A binder for this site has to meet two chemical needs at once. The edge of a β-strand offers backbone groups that need hydrogen-bond partners, while the side chains around it form an uneven, largely hydrophobic surface with charged residues at its margins. The site belongs to the Fe2OG dioxygenase domain of the PKHD-type hydroxylase HNE_1625 from Hyphomonas neptunium.

Target sequence: KFAPPLISCSGEGDAYGLHIDNPVMGKGDARLRTDLSFTLFLSPPESYDGGELEIETVFKTESVKLPAGSMVIYPSTELHRVTPVTSGERFVFVGWIQS

Starting design, a 94-residue minibinder: GYLRVIAEVRSLNDVEELVNKLRRVIRFAGSDSQRVKRLFRRLLKAKSMSEVIRIAHQVLLAIVKQLLKHGVHHFFILVWPKGGRIYVRIIAMN

All structures and outcomes described here were computed, and none was tested by experiment.

In the starting design, the binder's strand 2 paired with the target through backbone hydrogen bonds, from binder Ile77 to target Ile73 and from binder Val79 to target Met71. Helix 3 covered target Leu36, Phe38, Met71, Ile73 and Ile97, while strands 1 and 3 met target Phe59. Each step was made on the current lead, the best design up to that point, and compared with it.

## Step 1: I53E/H73S

I53E/H73S was predicted to leave the binder holding the target far less tightly. Binder Ile53, in helix 3, had only grazed target Gly69, and binder His73, in a loop, had been just as marginal beside target Pro75. The variant could not be placed reliably on the target, and such faint contacts do not explain so large a loss. A charge replacing a hydrophobic side chain may have disturbed the binder's fold, but neither substitution was tested alone. The starting design remained the lead.

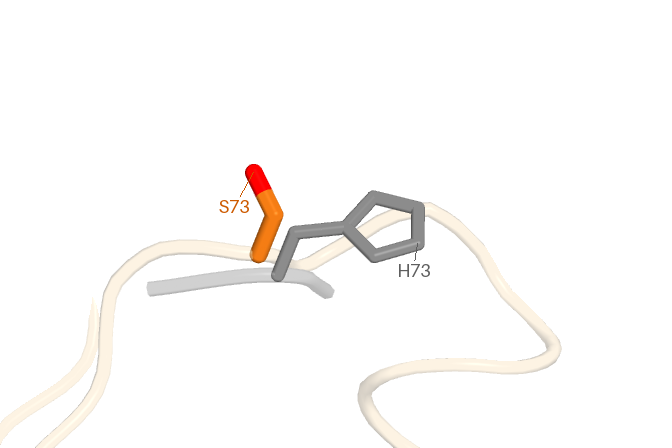
Close-up of H73S, with the old side chain gray and the new one orange; target residues, blue in these views, are too distant to be drawn here. Each close-up shows one of several predicted models, with close polar atoms joined by dashes; the text counts only contacts that most of the models share.

## Step 2: K65Q/I91E

Once K65Q/I91E was in the sequence, predicted affinity was higher. In helix 3, Gln65 rested against target Ile97 as the lysine had, but without a positive charge. In strand 3, Glu91 kept the isoleucine's contact with target Phe59, although it brought a negative charge near target Glu62. Binder Leu78 also reached target Leu66, while binder Trp80 left target Ser70. The gain cannot be assigned to either substitution, and both were carried forward.

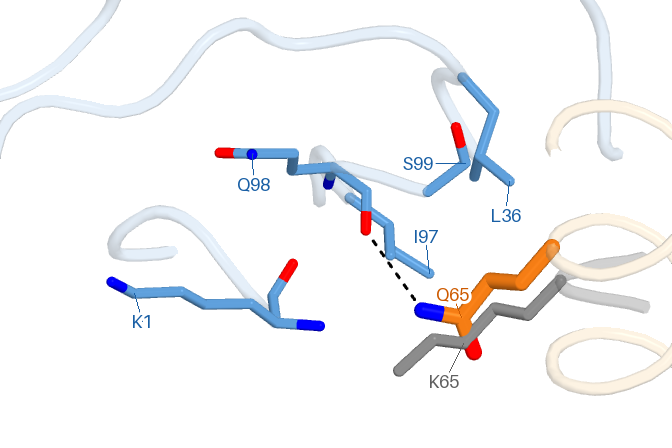
K65Q, shown with target Lys1, Leu36, Ile97, Gln98 and Ser99.

## Step 3: M93W

Following M93W, computed affinity decreased relative to the current lead. Met93, in the binder's strand 3, had lain against the target's loop residues Val58 and Phe59, and the tryptophan variant gave no trustworthy arrangement of the complex. A flexible methionine can adapt to such a surface, whereas a broad, rigid indole may have found no room. Met93 stayed.

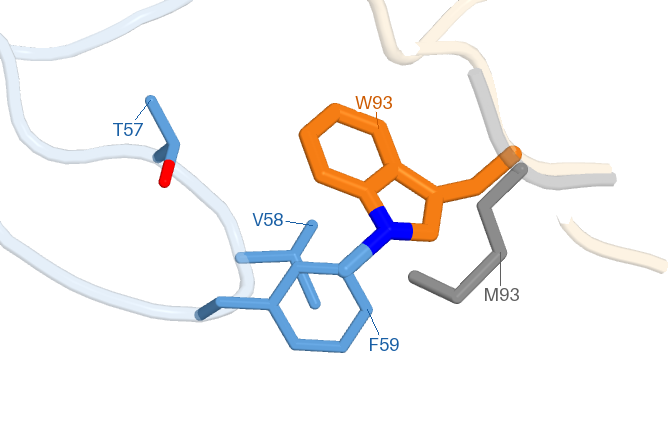
M93W beside target Thr57, Val58 and Phe59.

## Step 4: F75V

The predicted effect of F75V on affinity was detrimental. From strand 2, binder Phe75 had spanned target Leu36, Ile73, Tyr74 and Pro75, of which valine reached only Leu36. Binder Leu61 also lost touch with target Phe38 and Ile73. Valine was apparently too short to cover this hydrophobic patch, and the phenylalanine was retained.

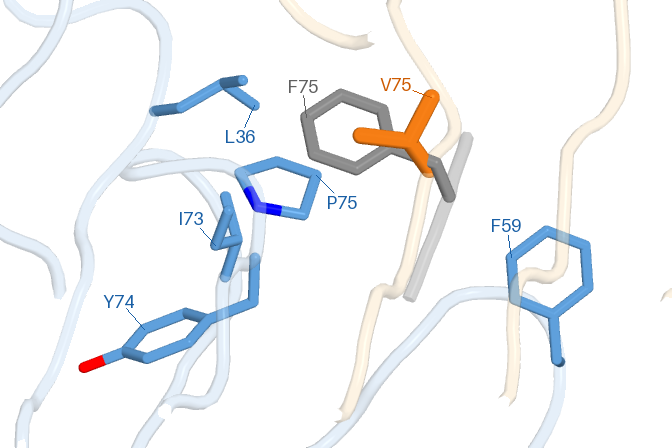
F75V with target Leu36, Phe59, Ile73, Tyr74 and Pro75.

## Step 5: F76I

F76I was expected to make the binder grip the target far more tightly. At this strand 2 position, isoleucine touched the same target residues as phenylalanine had: Thr57, Phe59, Glu62 and Val72. Nearby, binder Leu78 traded target Leu66 for target Val64, and binder Trp80 regained target Ser70. Binder Phe75 and Met93 lost target Leu36 and Val58, respectively.

These exchanges do not by themselves explain the size of the gain. Isoleucine branches at its β-carbon and favors strand geometry, so it may have steadied the pairing strand or fitted the space with less strain. F76I joined the lead.

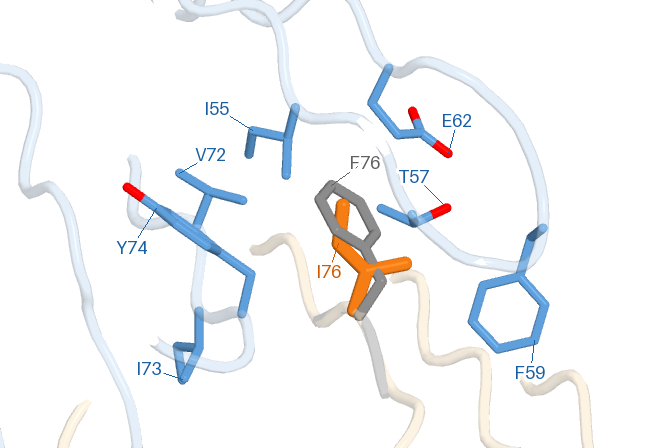
F76I among target Ile55, Thr57, Phe59, Glu62, Val72, Ile73 and Tyr74.

## Step 6: V59A

With V59A in place, modelled affinity was lower. Neither valine nor alanine at this helix 3 position made lasting contact with the target. However, binder Leu61 lost target Phe38, while binder Met93 recovered target Val58. The effect was presumably indirect, perhaps through looser support for the helix within the binder. Val59 was kept.

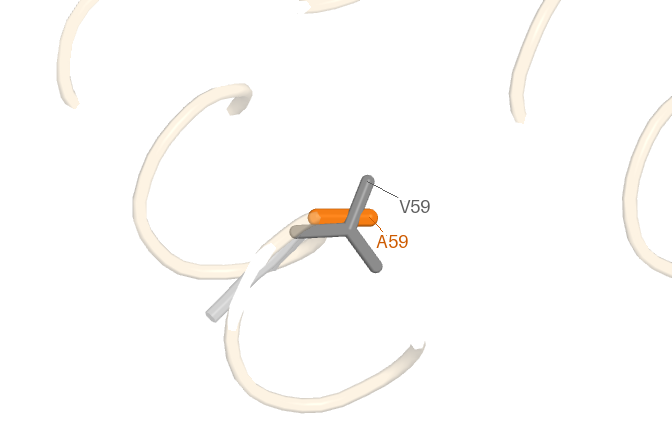
V59A, with no target residue near enough to be drawn.

## Step 7: F75I

Predicted affinity following F75I fell far below that of the current lead. The ring of binder Phe75 had covered target Ile73, Tyr74 and Pro75, and with isoleucine no dependable binding geometry emerged. Both β-branched replacements at this position had now fared worse, which suggests that the reach and flat face of the ring mattered more than strand preference. What suited position 76 did not transfer to its neighbor, whose side chain points to the opposite face of the strand. Phe75 stayed.

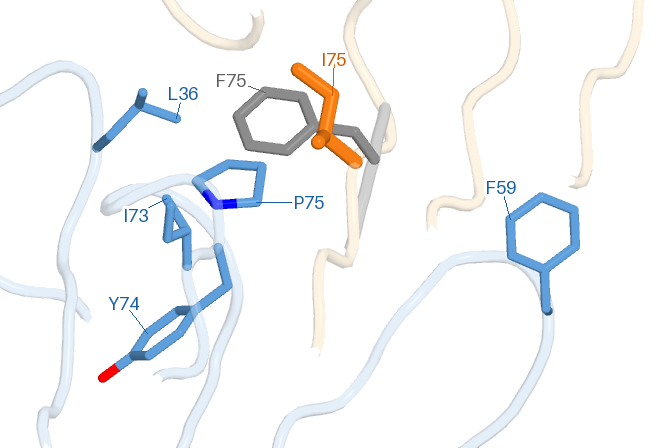
F75I with target Leu36, Phe59, Ile73, Tyr74 and Pro75.

## Step 8: A92Y

The computed effect of A92Y on affinity was strongly detrimental. Binder Ala92, in strand 3, had merely brushed target Phe59, and the tyrosine variant had no convincing placement on the target. A residue with little contact does not necessarily have free space around it, and the large ring may have crowded either the target loop or the binder's own core. The lead kept its alanine.

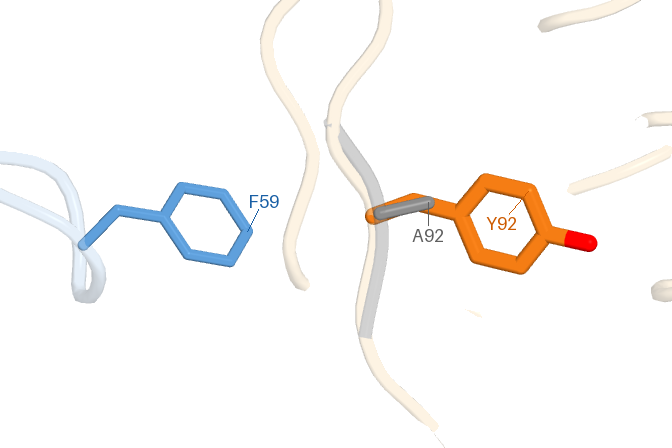
A92Y near target Phe59.

## Step 9: V64G

V64G was predicted to leave the binder bound more tightly. The binder's Val64, in helix 3, had leaned on target Leu36 and Ile73, whereas glycine scarcely reached Leu36. Around it, binder Leu68 gained target Pro75, and binder Phe75 exchanged target Ile73 for Leu36. Binder Ile76 lost target Phe59, and binder Trp80 lost target Ser70.

Glycine usually costs a helix stability and buries little surface, so this result runs against the usual rule. One reading is that removing the side chain let its neighbors settle more comfortably against the target. V64G was carried forward alongside K65Q, I91E and F76I.

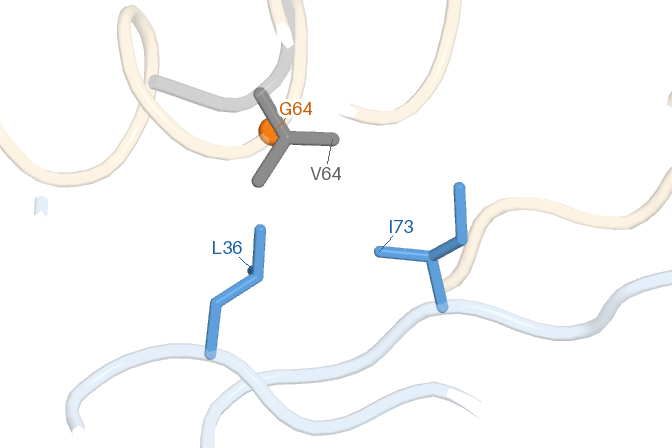
V64G opposite target Leu36 and Ile73.

## Step 10: H57E/H74R

Once H57E/H74R was introduced, expected affinity was essentially unchanged. In helix 3, Glu57 stayed against target Met71 but lacked the histidine's hydrogen bond to the backbone of target Gly69. In strand 2, Arg74 touched target Val58 as His74 had. Binder Pro81 lost target Gly69, and binder Trp80 regained target Ser70. The hydrogen bond seemed dispensable, unless the other changes offset its loss. Neither substitution was adopted.

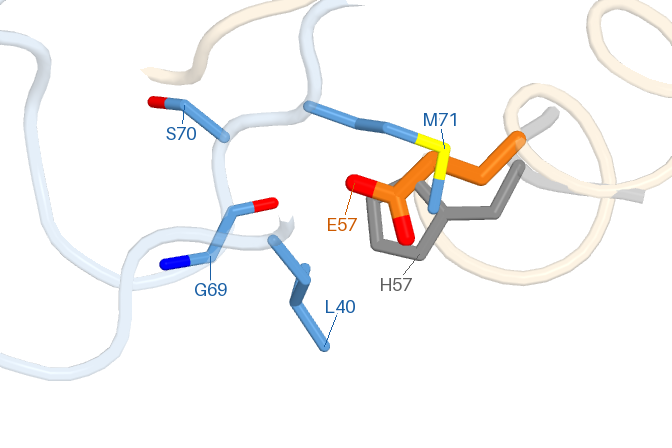
H57E with target Leu40, Gly69, Ser70 and Met71.

## Step 11: V79Q/P81H

Following V79Q/P81H, modelled affinity was maintained near that of the current lead. On strand 2, Gln79 gave up the valine's side-chain contact with target Met71 but preserved the backbone hydrogen bond to it. Binder Pro81 had sat against target Gly69 and Ser70, while histidine only skimmed target Pro67 and Ser70. Binder Trp80 also lost target Pro67. At this end of the strand, backbone pairing may have counted for more than side-chain packing. The lead was unchanged.

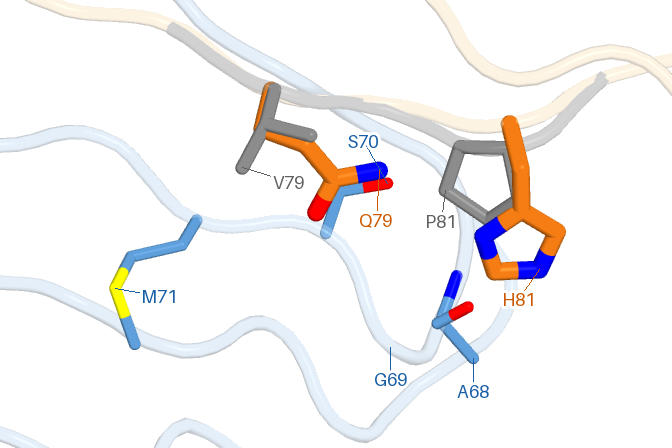
V79Q/P81H alongside target Ala68, Gly69, Ser70 and Met71.

## Step 12: Q65V/I77W

The effect of Q65V/I77W on predicted affinity was severely detrimental. Binder Gln65 had contacted target Ile97 and, in the current lead, hydrogen-bonded to the backbone of target Gln98. Valine, which has no polar side-chain group, lost both interactions and touched target Ser99 instead. Binder Trp77 kept the isoleucine's backbone bond and side-chain contact with target Ile73.

Elsewhere, binder Leu68 left target Pro75, while binder Lys69, Ile76 and Trp80 picked up target Ser99, Phe59 and Ser70, respectively. The missing hydrogen bond, or a bulky indole displacing helix 3, could account for the loss, but the two were not separated. Both substitutions were discarded.

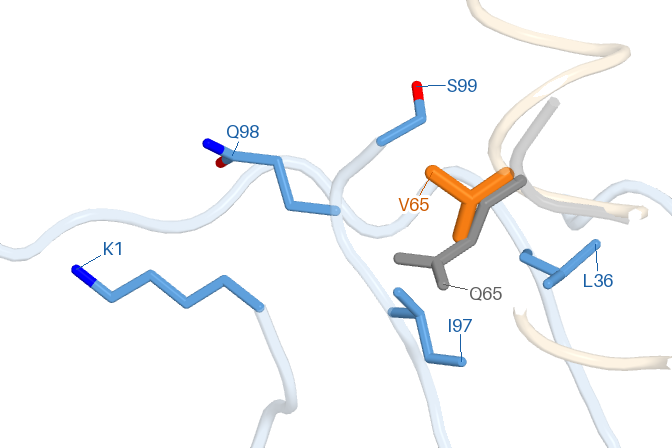
Q65V with target Lys1, Leu36, Ile97, Gln98 and Ser99.

## Step 13: L61I

L61I was predicted to leave binding about as tight as before. From helix 3, both isomers contacted target Phe38, Met71, Ile73 and Ile97. This hydrophobic cluster apparently accepted a change of branching when the side chain's volume was preserved. Leu61 remained in the lead.

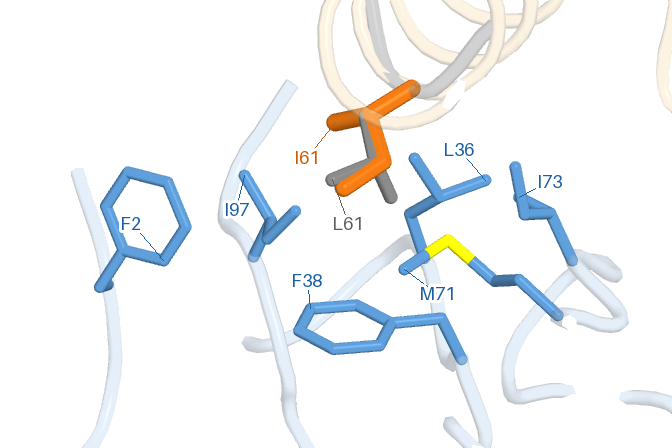
L61I facing target Phe2, Leu36, Phe38, Met71, Ile73 and Ile97.

## Step 14: K82E

With K82E in the sequence, computed affinity was much the same. Neither residue at this strand 2 position engaged the target consistently, which probably explains why even a charge reversal made so little difference. Lys82 was retained.

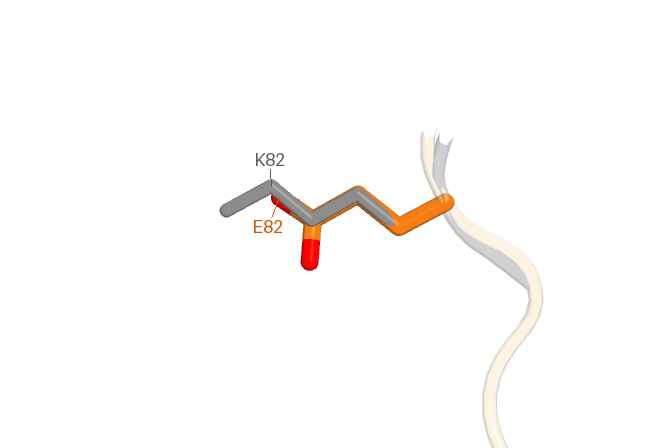
K82E, with no target residue within drawing distance.

## Step 15: E91D

Expected affinity after E91D held at about the level of the current lead. Aspartate, like the binder's glutamate, touched target Phe59 and placed a negative charge near target Glu62. Shortening the side chain by a methylene thus altered neither feature, and the substitution was not taken up.

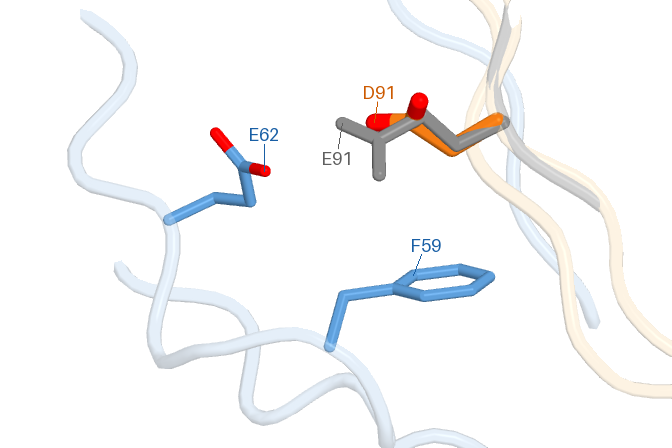
E91D beside target Phe59 and Glu62.

## Step 16: E91Q

No appreciable effect on affinity was predicted for E91Q. The binder's new amide kept the contact with target Phe59 and removed the like-charge pairing with target Glu62. That repulsion was presumably mild, perhaps screened by water or balanced by binder Arg89, which formed a salt bridge with the same target glutamate. Glu91 stayed.

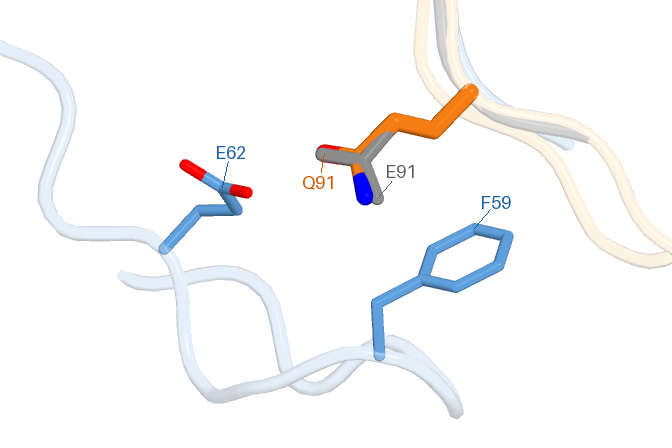
E91Q with target Phe59 and Glu62.

## Step 17: E91L

E91L left the modelled binder holding the target about as tightly. Leucine lay against target Phe59 with no charge to oppose target Glu62, and binder Trp80 regained target Ser70. A hydrophobic partner for the target's ring brought no clear advantage, which suggests that position 91 was partly exposed to solvent. The lead did not change.

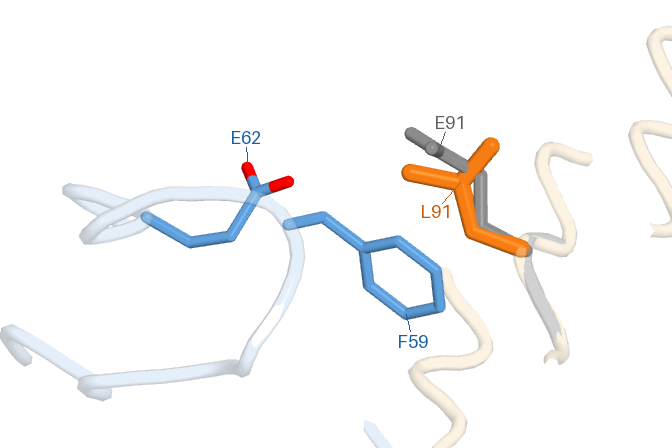
E91L next to target Phe59 and Glu62.

## Step 18: L78F

Once L78F was present, predicted affinity was effectively unchanged. On strand 2, binder Leu78 had contacted target Val64 and Val72. Phenylalanine kept both and extended to target Glu62, while binder Trp80 again met target Ser70. There seemed to be room for a ring, but little to gain from laying it beside a charged residue. Leu78 was kept.

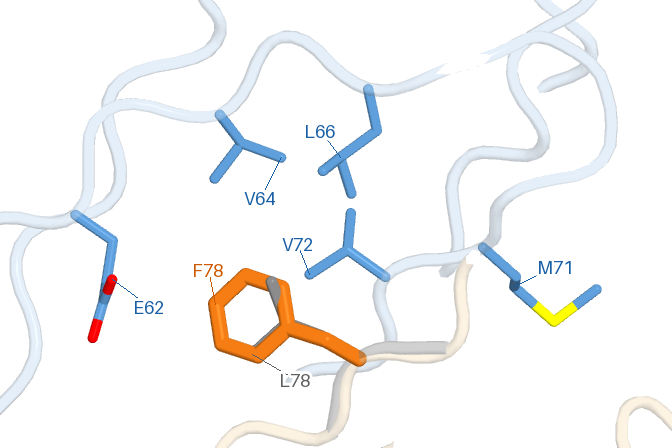
L78F among target Glu62, Val64, Leu66, Met71 and Val72.

## Step 19: E91N

Following E91N, computed affinity stayed close to that of the current lead. Asparagine preserved the contact with target Phe59 and removed the charge near target Glu62, and binder Trp80 regained target Ser70. The substitution was not adopted. Acidic, amide and aliphatic residues had all performed alike at binder position 91. This hints that K65Q mattered more in step 2, although it was never tested alone.

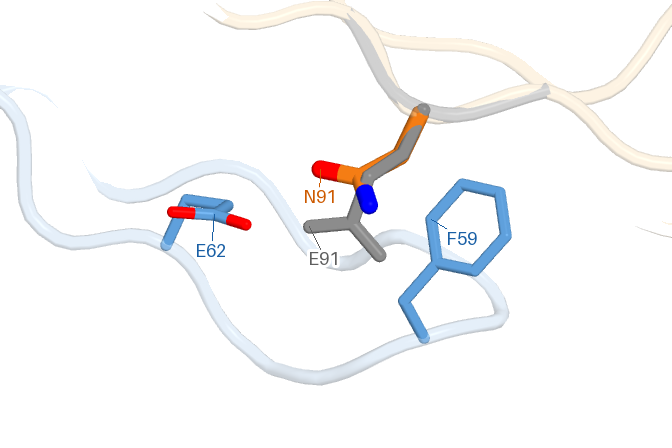
E91N near target Phe59 and Glu62.

## What the predictions favor

The best design overall was the lead established in step 9, carrying V64G/K65Q/F76I/I91E. It was predicted to bind far better than the starting design, and its interface was modelled with confidence.

Final sequence: GYLRVIAEVRSLNDVEELVNKLRRVIRFAGSDSQRVKRLFRRLLKAKSMSEVIRIAHQVLLAIGQQLLKHGVHHFIILVWPKGGRIYVRIEAMN

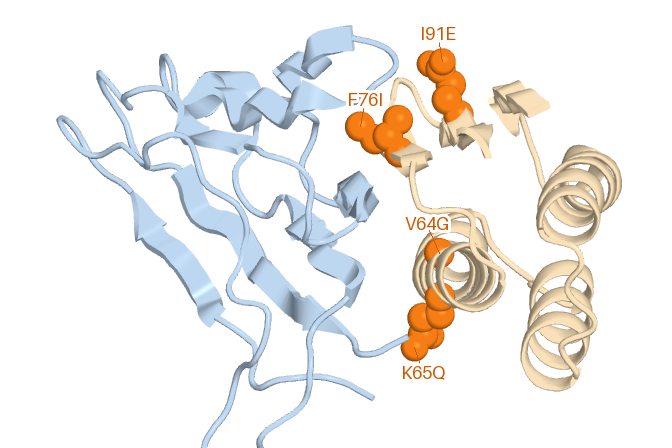
The whole final complex, with the target pale blue, the binder pale orange and the side chains that differ from the start shown as orange spheres.

The predictions favored a binder that paired a strand with the target, through the backbones of binder residues 77 and 79 and target Ile73 and Met71, and flanked that pairing with well-fitted hydrophobic side chains. Binder position 75 did best with phenylalanine over target Leu36, Tyr74 and Pro75. Position 76 did much better with isoleucine than with phenylalanine against target Thr57, Glu62 and Val72.

On helix 3, the favored arrangement had leucine or isoleucine at 61 in the target's hydrophobic cluster, and glycine in preference to valine at 64. It also included Gln65 reaching the backbone of target Gln98 and Leu68 covering target Leu36 and Pro75, though neither contribution was isolated. Binder positions 78, 82 and 91 tolerated the replacements tried, as did 57 with 74 and 79 with 81 when changed in pairs.

The predictions argued against replacing binder Phe75 with a β-branched residue, putting large aromatics at 92 or 93 beside the target's Phe59 loop, or trimming binder Val59, even though it lay outside the interface. They also disfavored I53E/H73S and Q65V/I77W as pairs. Added bulk brought no predicted gain wherever it was tried, and the favored design kept its strand pairing intact with side chains sized to the space around it.